The target is a carboxypeptidase regulatory-like domain-containing protein from the PVC group.

Target sequence: MINRNLLLAVSFVIATGCSSSGPEPSHLSGKVTFKGQPVPAGYISFEPDLTVGGQIKVLQIKDGVFDSAKEVPSPESEPGLRPGTYQIRIAGFDGKRIPFFGQGKQIFNELEDTYTVPAGQSTHDFVVPESAGENVKIQRTADT

Starting nanobody, numbered sequentially along its chain: EVQLVESGGGLVQAGGSLRLSCVASGITIENNLLAWYRQPPGNERDWVATIVGGMKYYADSVKGRFTVSRDNAKNTLYLQMNSLEPEDTATYYCWDYEFNIWGQGTLVTVSS

Co-folded model of the target and the binder:
Amino acid sequence: MINRNLLLAVSFVIATGCSSSGPEPSHLSGKVTFKGQPVPAGYISFEPDLTVGGQIKVLQIKDGVFDSAKEVPSPESEPGLRPGTYQIRIAGFDGKRIPFFGQGKQIFNELEDTYTVPAGQSTHDFVVPESAGENVKIQRTADT
Amino acid sequence: EVQLVESGGGLVQAGGSLRLSCVASGITIENNLLAWYRQPPGNERDWVATIVGGMKYYADSVKGRFTVSRDNAKNTLYLQMNSLEPEDTATYYCWDYEFNIWGQGTLVTVSS
């Protein structure tokens, strides 16, 4: 396998030519809350296990909402989540930044969990435990 | 003016190491989703690594050899490249998802 990423991109384009090609992606959406409040800004990553395969998917959290139809674009991955088991990580920020300052300050230690995405359309809410807000480790230089 | 500027590329022998830097100006990259891509000669741009918060992800071809990191105080994204191979030869680009901005690239050449 020579140009693995390029071959995936080409096959991906062909595979997404119509809804009858390959397995249909799941549509997962939901809310992310911390201390009973919507997480203002953040990311949720879905790292597929071996049975799902493929590249990591990253979804943006905006005003406490994520939607797999609005994933962060990646040229080497096919769009959408496939059904199956993922290792997930959730990062959340306070969103209180002036223009040009991105997402704001980290409000909890990253949540790590496992989630099995069902086939078809579904919703799931993630609740970040209050304990994740204790002793928040600020990202540091090069190695954290 | 908003820009990302890569540096640290050069000629290195196989088995060697390089550290690339991507300095942002006009924006703050803290907690943004940032990525490194590379374009080998005559090929399309390939994903290399992504950092968002403390989450770091790597293409299979570089896992265990490359490390992405960020220094928020210097507004700089890094790529530490170890055990370099001739197939790592490419122009390396940094990308900020939040602002959809690319750097101009820095060339890495790995000789056998």

All structures and binding outcomes below are computed, not measured.

## Round 1: position 97

With lysine in place of Tyr97 in the binder's CDR3, the complex is predicted to be about as stable as before. Tyrosine rests against target Tyr43 and Val72, whereas lysine forms a salt bridge with target Glu71, which may offset the lost packing. The starting design remains the baseline.

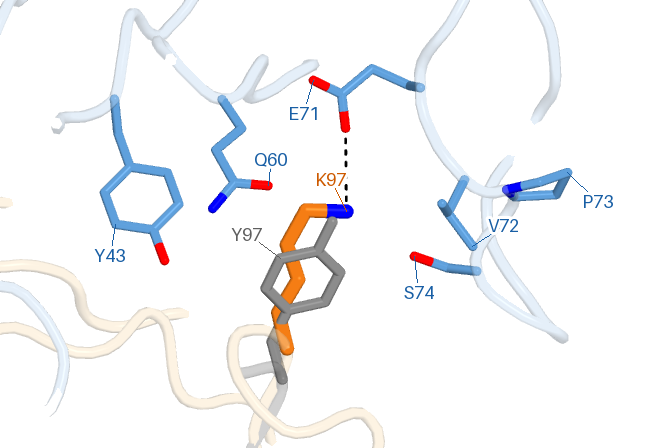
Lysine (orange) in place of Tyr97 (gray), with target residues including Tyr43, Glu71 and Val72 in blue. The close-ups each come from a single predicted structure, whose polar contacts are dashed; the description keeps to bonds found in a majority of the models.

## Round 2: position 28

Isoleucine in place of Thr28 in CDR1 is flagged for a predicted affinity gain. Both residues share a backbone hydrogen bond with target Phe100 and lie against target Phe101, whose ring plausibly prefers the more hydrophobic isoleucine. Binder Trp95 also gains contact with target Val72. The mutation enters the baseline.

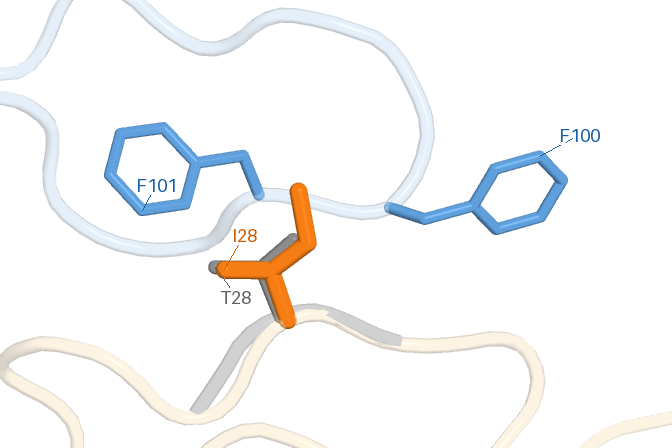
Isoleucine in place of Thr28, with target Phe100 and Phe101.

## Round 3: position 54

Given arginine in place of Gly54 in CDR2, the variant is expected to roughly equal the baseline in binding. The backbone hydrogen bond to target Glu110 persists, and arginine adds packing there. Elsewhere, binder Glu98 gains a salt bridge to target Arg97, while binder Trp95 leaves target Val72. Glycine stays.

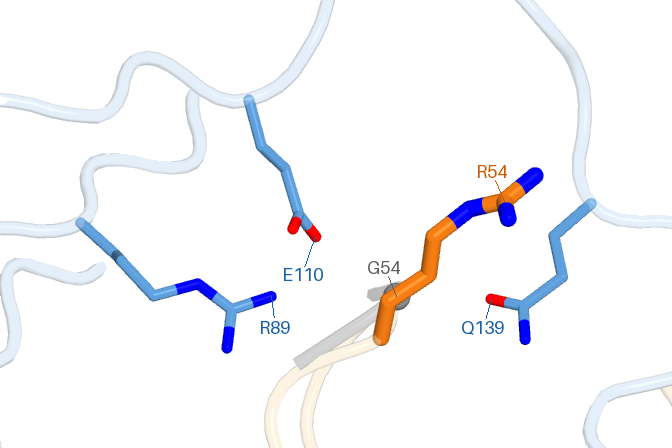
Arginine in place of Gly54, with target Arg89, Glu110 and Gln139.

## Round 4: position 97

Leucine in place of Tyr97 appears to leave predicted affinity lower. In the current baseline, tyrosine touches target Tyr43, Val72 and Pro73 and hydrogen-bonds to Gln60. Leucine, shorter and without a hydroxyl, reaches only Gln60, and binder Leu33 loses target Val72. Tyrosine is retained.

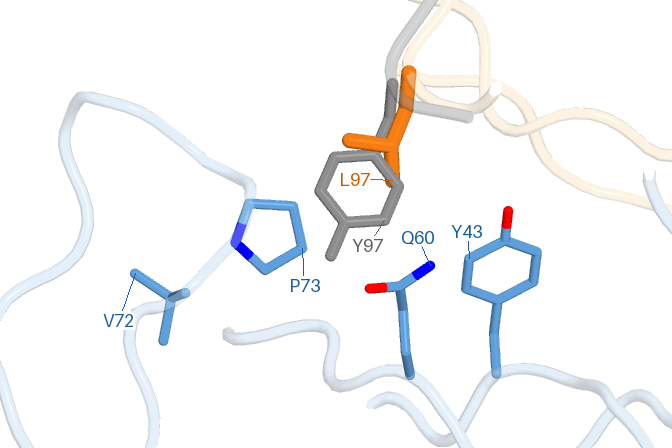
Leucine in place of Tyr97, with target Tyr43, Gln60, Val72 and Pro73.

## Round 5: positions 31, 56 and 99

Against the baseline, a variant with phenylalanine in place of Asn31, glycine in place of Lys56 and isoleucine in place of Phe99 ranks far lower for predicted binding. In the baseline, binder Asn31 contacts target Phe93 and Gln103 and hydrogen-bonds to the Gly104 backbone. Binder Lys56 grazes target Arg89, and binder Phe99 meets target Phe100. The variant cannot be placed reliably, and no single mutation can be blamed. None is kept.

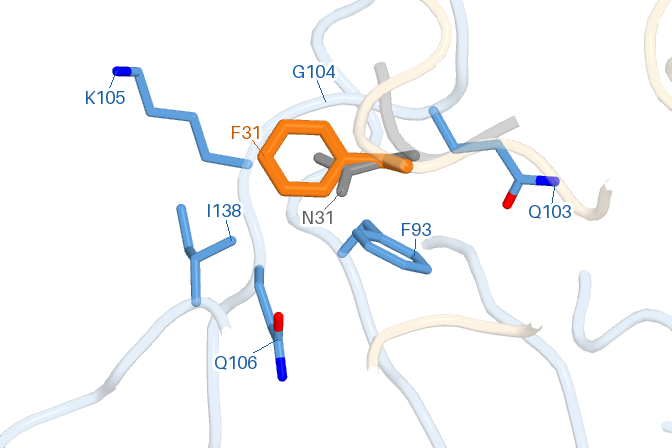
Phenylalanine in place of Asn31, with target Phe93, Gln103 and Gly104.

## Round 6: positions 28 and 33

Leucine in place of Ile28 with isoleucine in place of Leu33, both in CDR1, gives a large computed loss in affinity. Leu28 touches target Arg97 and Phe101 but lacks the backbone bond to Phe100. Ile33 keeps target Tyr43 and Val58 but loses Val72. Side-chain branching may matter, although the two effects are not separated. Neither mutation is kept.

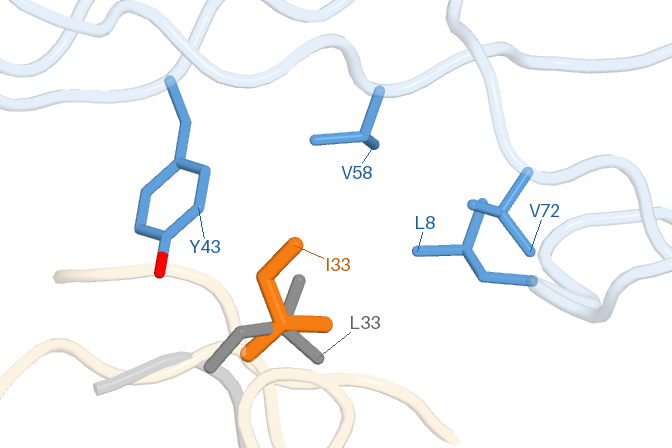
Isoleucine in place of Leu33, with target Tyr43, Val58 and Val72.

## Round 7: position 98

With arginine in place of Glu98 in CDR3, the complex is predicted to be far less stable. Glutamate hydrogen-bonds to target Tyr43 and Gln103. The variant has no dependable bound structure, but a long, positively charged side chain presumably fits this site poorly. Glutamate stays.

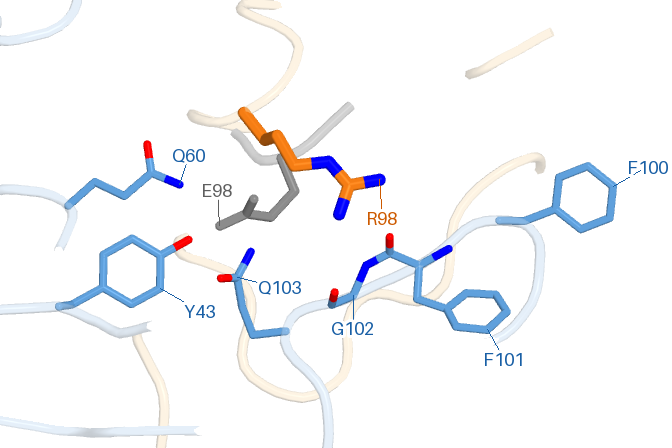
Arginine in place of Glu98, with target Tyr43, Gln60 and Gln103.

## Round 8: position 31

Isoleucine in place of Asn31 in CDR1 is flagged for a large predicted affinity loss. No trustworthy complex emerges. Like phenylalanine earlier, isoleucine cannot reproduce asparagine's hydrogen bond to the target Gly104 backbone, which suggests that this polar contact matters. Asparagine is retained.

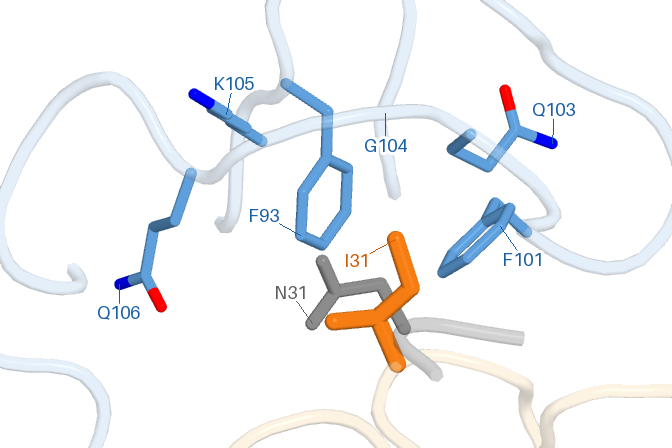
Isoleucine in place of Asn31, with target Phe93, Gln103 and Gly104.

## Round 9: positions 26 and 98

Given glutamate in place of Gly26 and aspartate in place of Glu98, the variant is expected to surpass the baseline in binding. Position 26 in CDR1 only brushes target Phe100 either way, and Asp98 preserves the hydrogen bonds to target Tyr43 and Gln103. The contacts do not explain the gain. Both mutations carry forward.

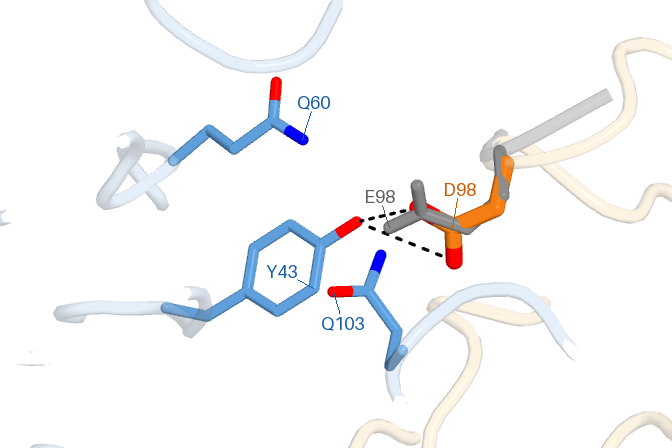
Aspartate in place of Glu98, with target Tyr43, Gln60 and Gln103.

## Round 10: positions 28, 32 and 57

Threonine in place of Ile28, aspartate in place of Asn32 and phenylalanine in place of Tyr57 appear to leave modelled affinity far lower. Thr28 reverses an earlier favorable mutation, and position 32 stays peripheral. Phe57 in CDR2 keeps its packing but loses the hydrogen bond to target Ser45, while binder Tyr37 leaves target Pro75. Their separate effects are unknown, and all are dropped.

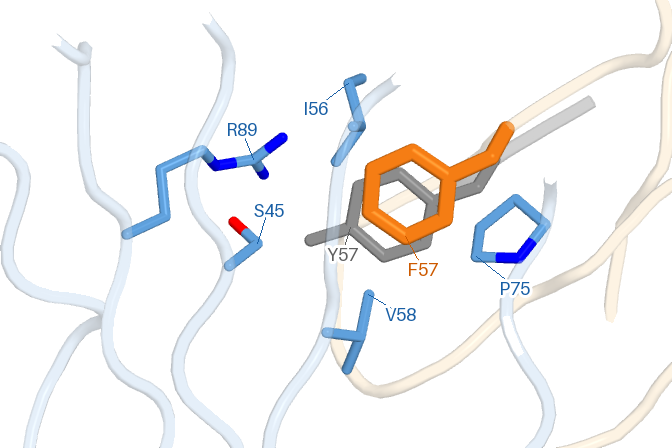
Phenylalanine in place of Tyr57, with target Ser45, Ile56 and Val58.

## Round 11: positions 33, 55 and 56

A variant with serine in place of Leu33, lysine in place of Met55 and arginine in place of Lys56 ranks far below the baseline for predicted binding. Its placement on the target is uncertain. Serine may be too small to cover target Tyr43 and Val72 as leucine does, and binder Lys55 may repel target Arg89, which methionine touches. Binder Lys56 has no consistent contact to lose. The baseline is unchanged.

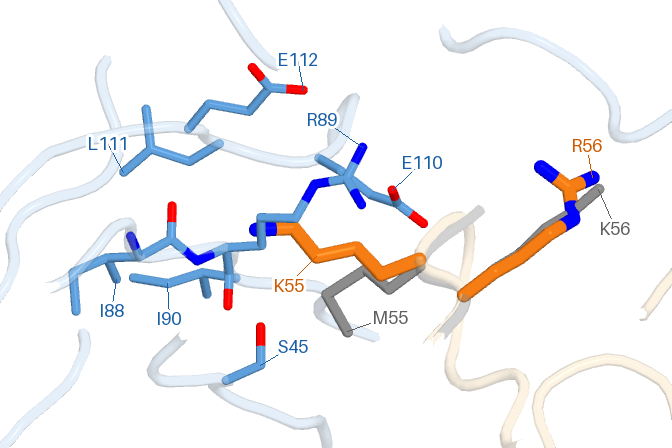
Lysine in place of Met55 and arginine in place of Lys56, overlaid on the earlier design's pose, with target Arg89, Ile90 and Glu110.

## Round 12: positions 52, 57 and 99

Isoleucine in place of Val52, leucine in place of Tyr57 and tyrosine in place of Phe99 give a computed gain in affinity. Ile52 reaches target Phe93 as well as Tyr43. Leu57 still touches target Ser45 and Ile56, without the hydrogen bond. Tyr99 adds hydrogen bonds to target Arg97 and the Phe101 backbone, and binder Met55 gains target Ile90 and Ala91. The credit cannot be divided, and all three join the baseline.

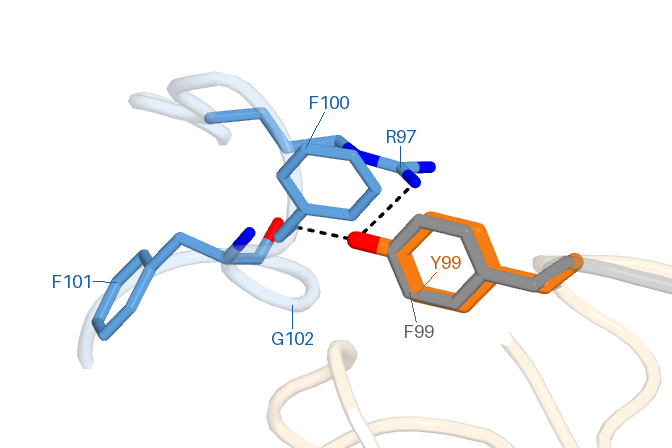
Tyrosine in place of Phe99, with target Arg97, Phe100 and Phe101.

## Round 13: position 97

With leucine in place of Tyr97 on this newer baseline, the complex is predicted to be far less stable. Leucine holds target Tyr43 and Val72 but loses Pro73 and the hydrogen bond to Gln60. Since lysine is tolerated in round 1, reach and a polar tip may both count. Tyrosine stays.

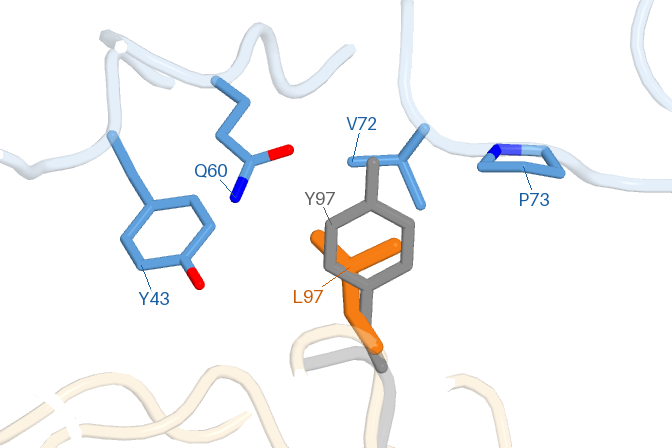
Leucine in place of Tyr97, with target Tyr43, Gln60, Val72 and Pro73.

## Round 14: positions 57 and 99

Phenylalanine in place of Leu57 with histidine in place of Tyr99 is flagged for a large predicted affinity loss. Phe57 keeps leucine's partners, but His99 only skims target Phe100 and Gly102, forfeiting tyrosine's hydrogen bonds. Binder Ile52 also loses target Phe93. Either mutation could contribute, and neither is kept.

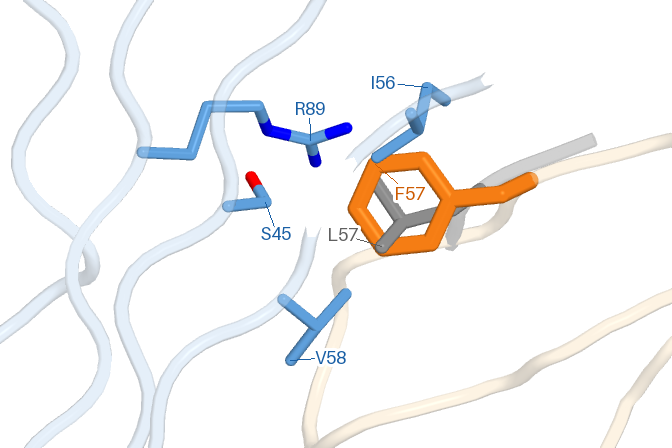
Phenylalanine in place of Leu57, with target Ser45, Ile56 and Val58.

## Round 15: position 98

Given leucine in place of Asp98, binding is expected to roughly match the baseline. Leucine trades the hydrogen bonds to target Tyr43 and Gln103 for contact with Gly102, and binder Tyr99 loses its contacts with target Phe100 and Phe101. New contacts from binder Tyr37 to target Glu76 and binder Trp95 to target Pro73 may compensate. Aspartate is retained.

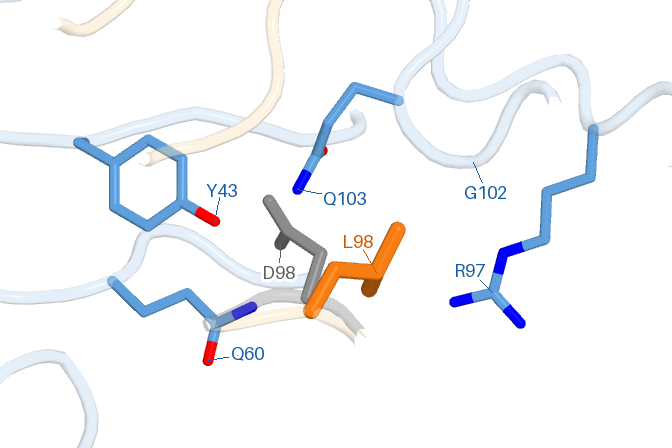
Leucine in place of Asp98, with target Tyr43, Gly102 and Gln103.

## Round 16: positions 27 and 57

Valine in place of both Ile27 and Leu57 appears to leave predicted affinity far lower. Position 27 stays at the margin of target Phe100. Val57 keeps target Ile56 but misses Ser45, and binder Tyr99 loses its packing against target Phe100. Valine may be too short at 57, though this is not isolated. Both mutations are dropped.

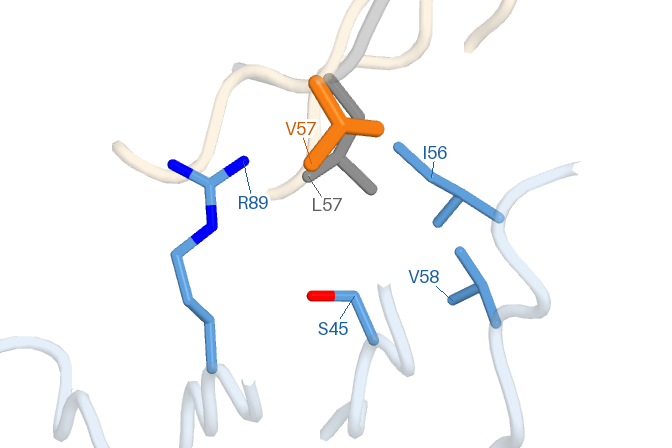
Valine in place of Leu57, with target Ser45, Ile56 and Val58.

## Final design and target preferences

The best design is that of round 12, predicted to bind far better than the start. It carries Glu26, Ile28, Ile52, Leu57, Asp98 and Tyr99.

Final sequence: EVQLVESGGGLVQAGGSLRLSCVASEIIIENNLLAWYRQPPGNERDWVATIIGGMKLYADSVKGRFTVSRDNAKNTLYLQMNSLEPEDTATYYCWDYDYNIWGQGTLVTVSS

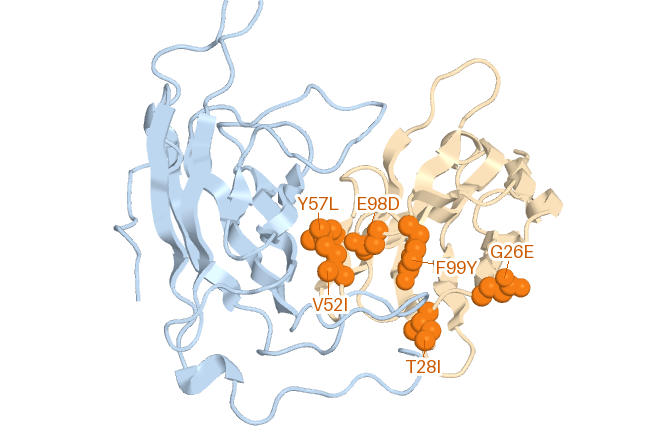
The final complex, with the target pale blue, the binder pale orange and side chains that differ from the start as orange spheres.

In CDR1, the predictions favor isoleucine at 28 against target Phe101, with its backbone bonded to Phe100, and asparagine at 31 bonded to target Gly104. In CDR3, they favor a long, polar-tipped side chain at 97, such as tyrosine spanning target Tyr43, Gln60, Val72 and Pro73. Position 98 accepts an acid or leucine.

On the evidence of combined mutations, they also favor leucine at 33 and isoleucine at 52 around target Tyr43, methionine at 55 along target Arg89, leucine at 57 against target Ser45 and Ile56, and tyrosine at 99 bonded to target Arg97 and Phe101.

The predictions argue most clearly against isoleucine at 31, leucine at 97 and arginine at 98. Phenylalanine or valine at 57 and histidine or isoleucine at 99 are also suspect, though each appears only alongside other mutations.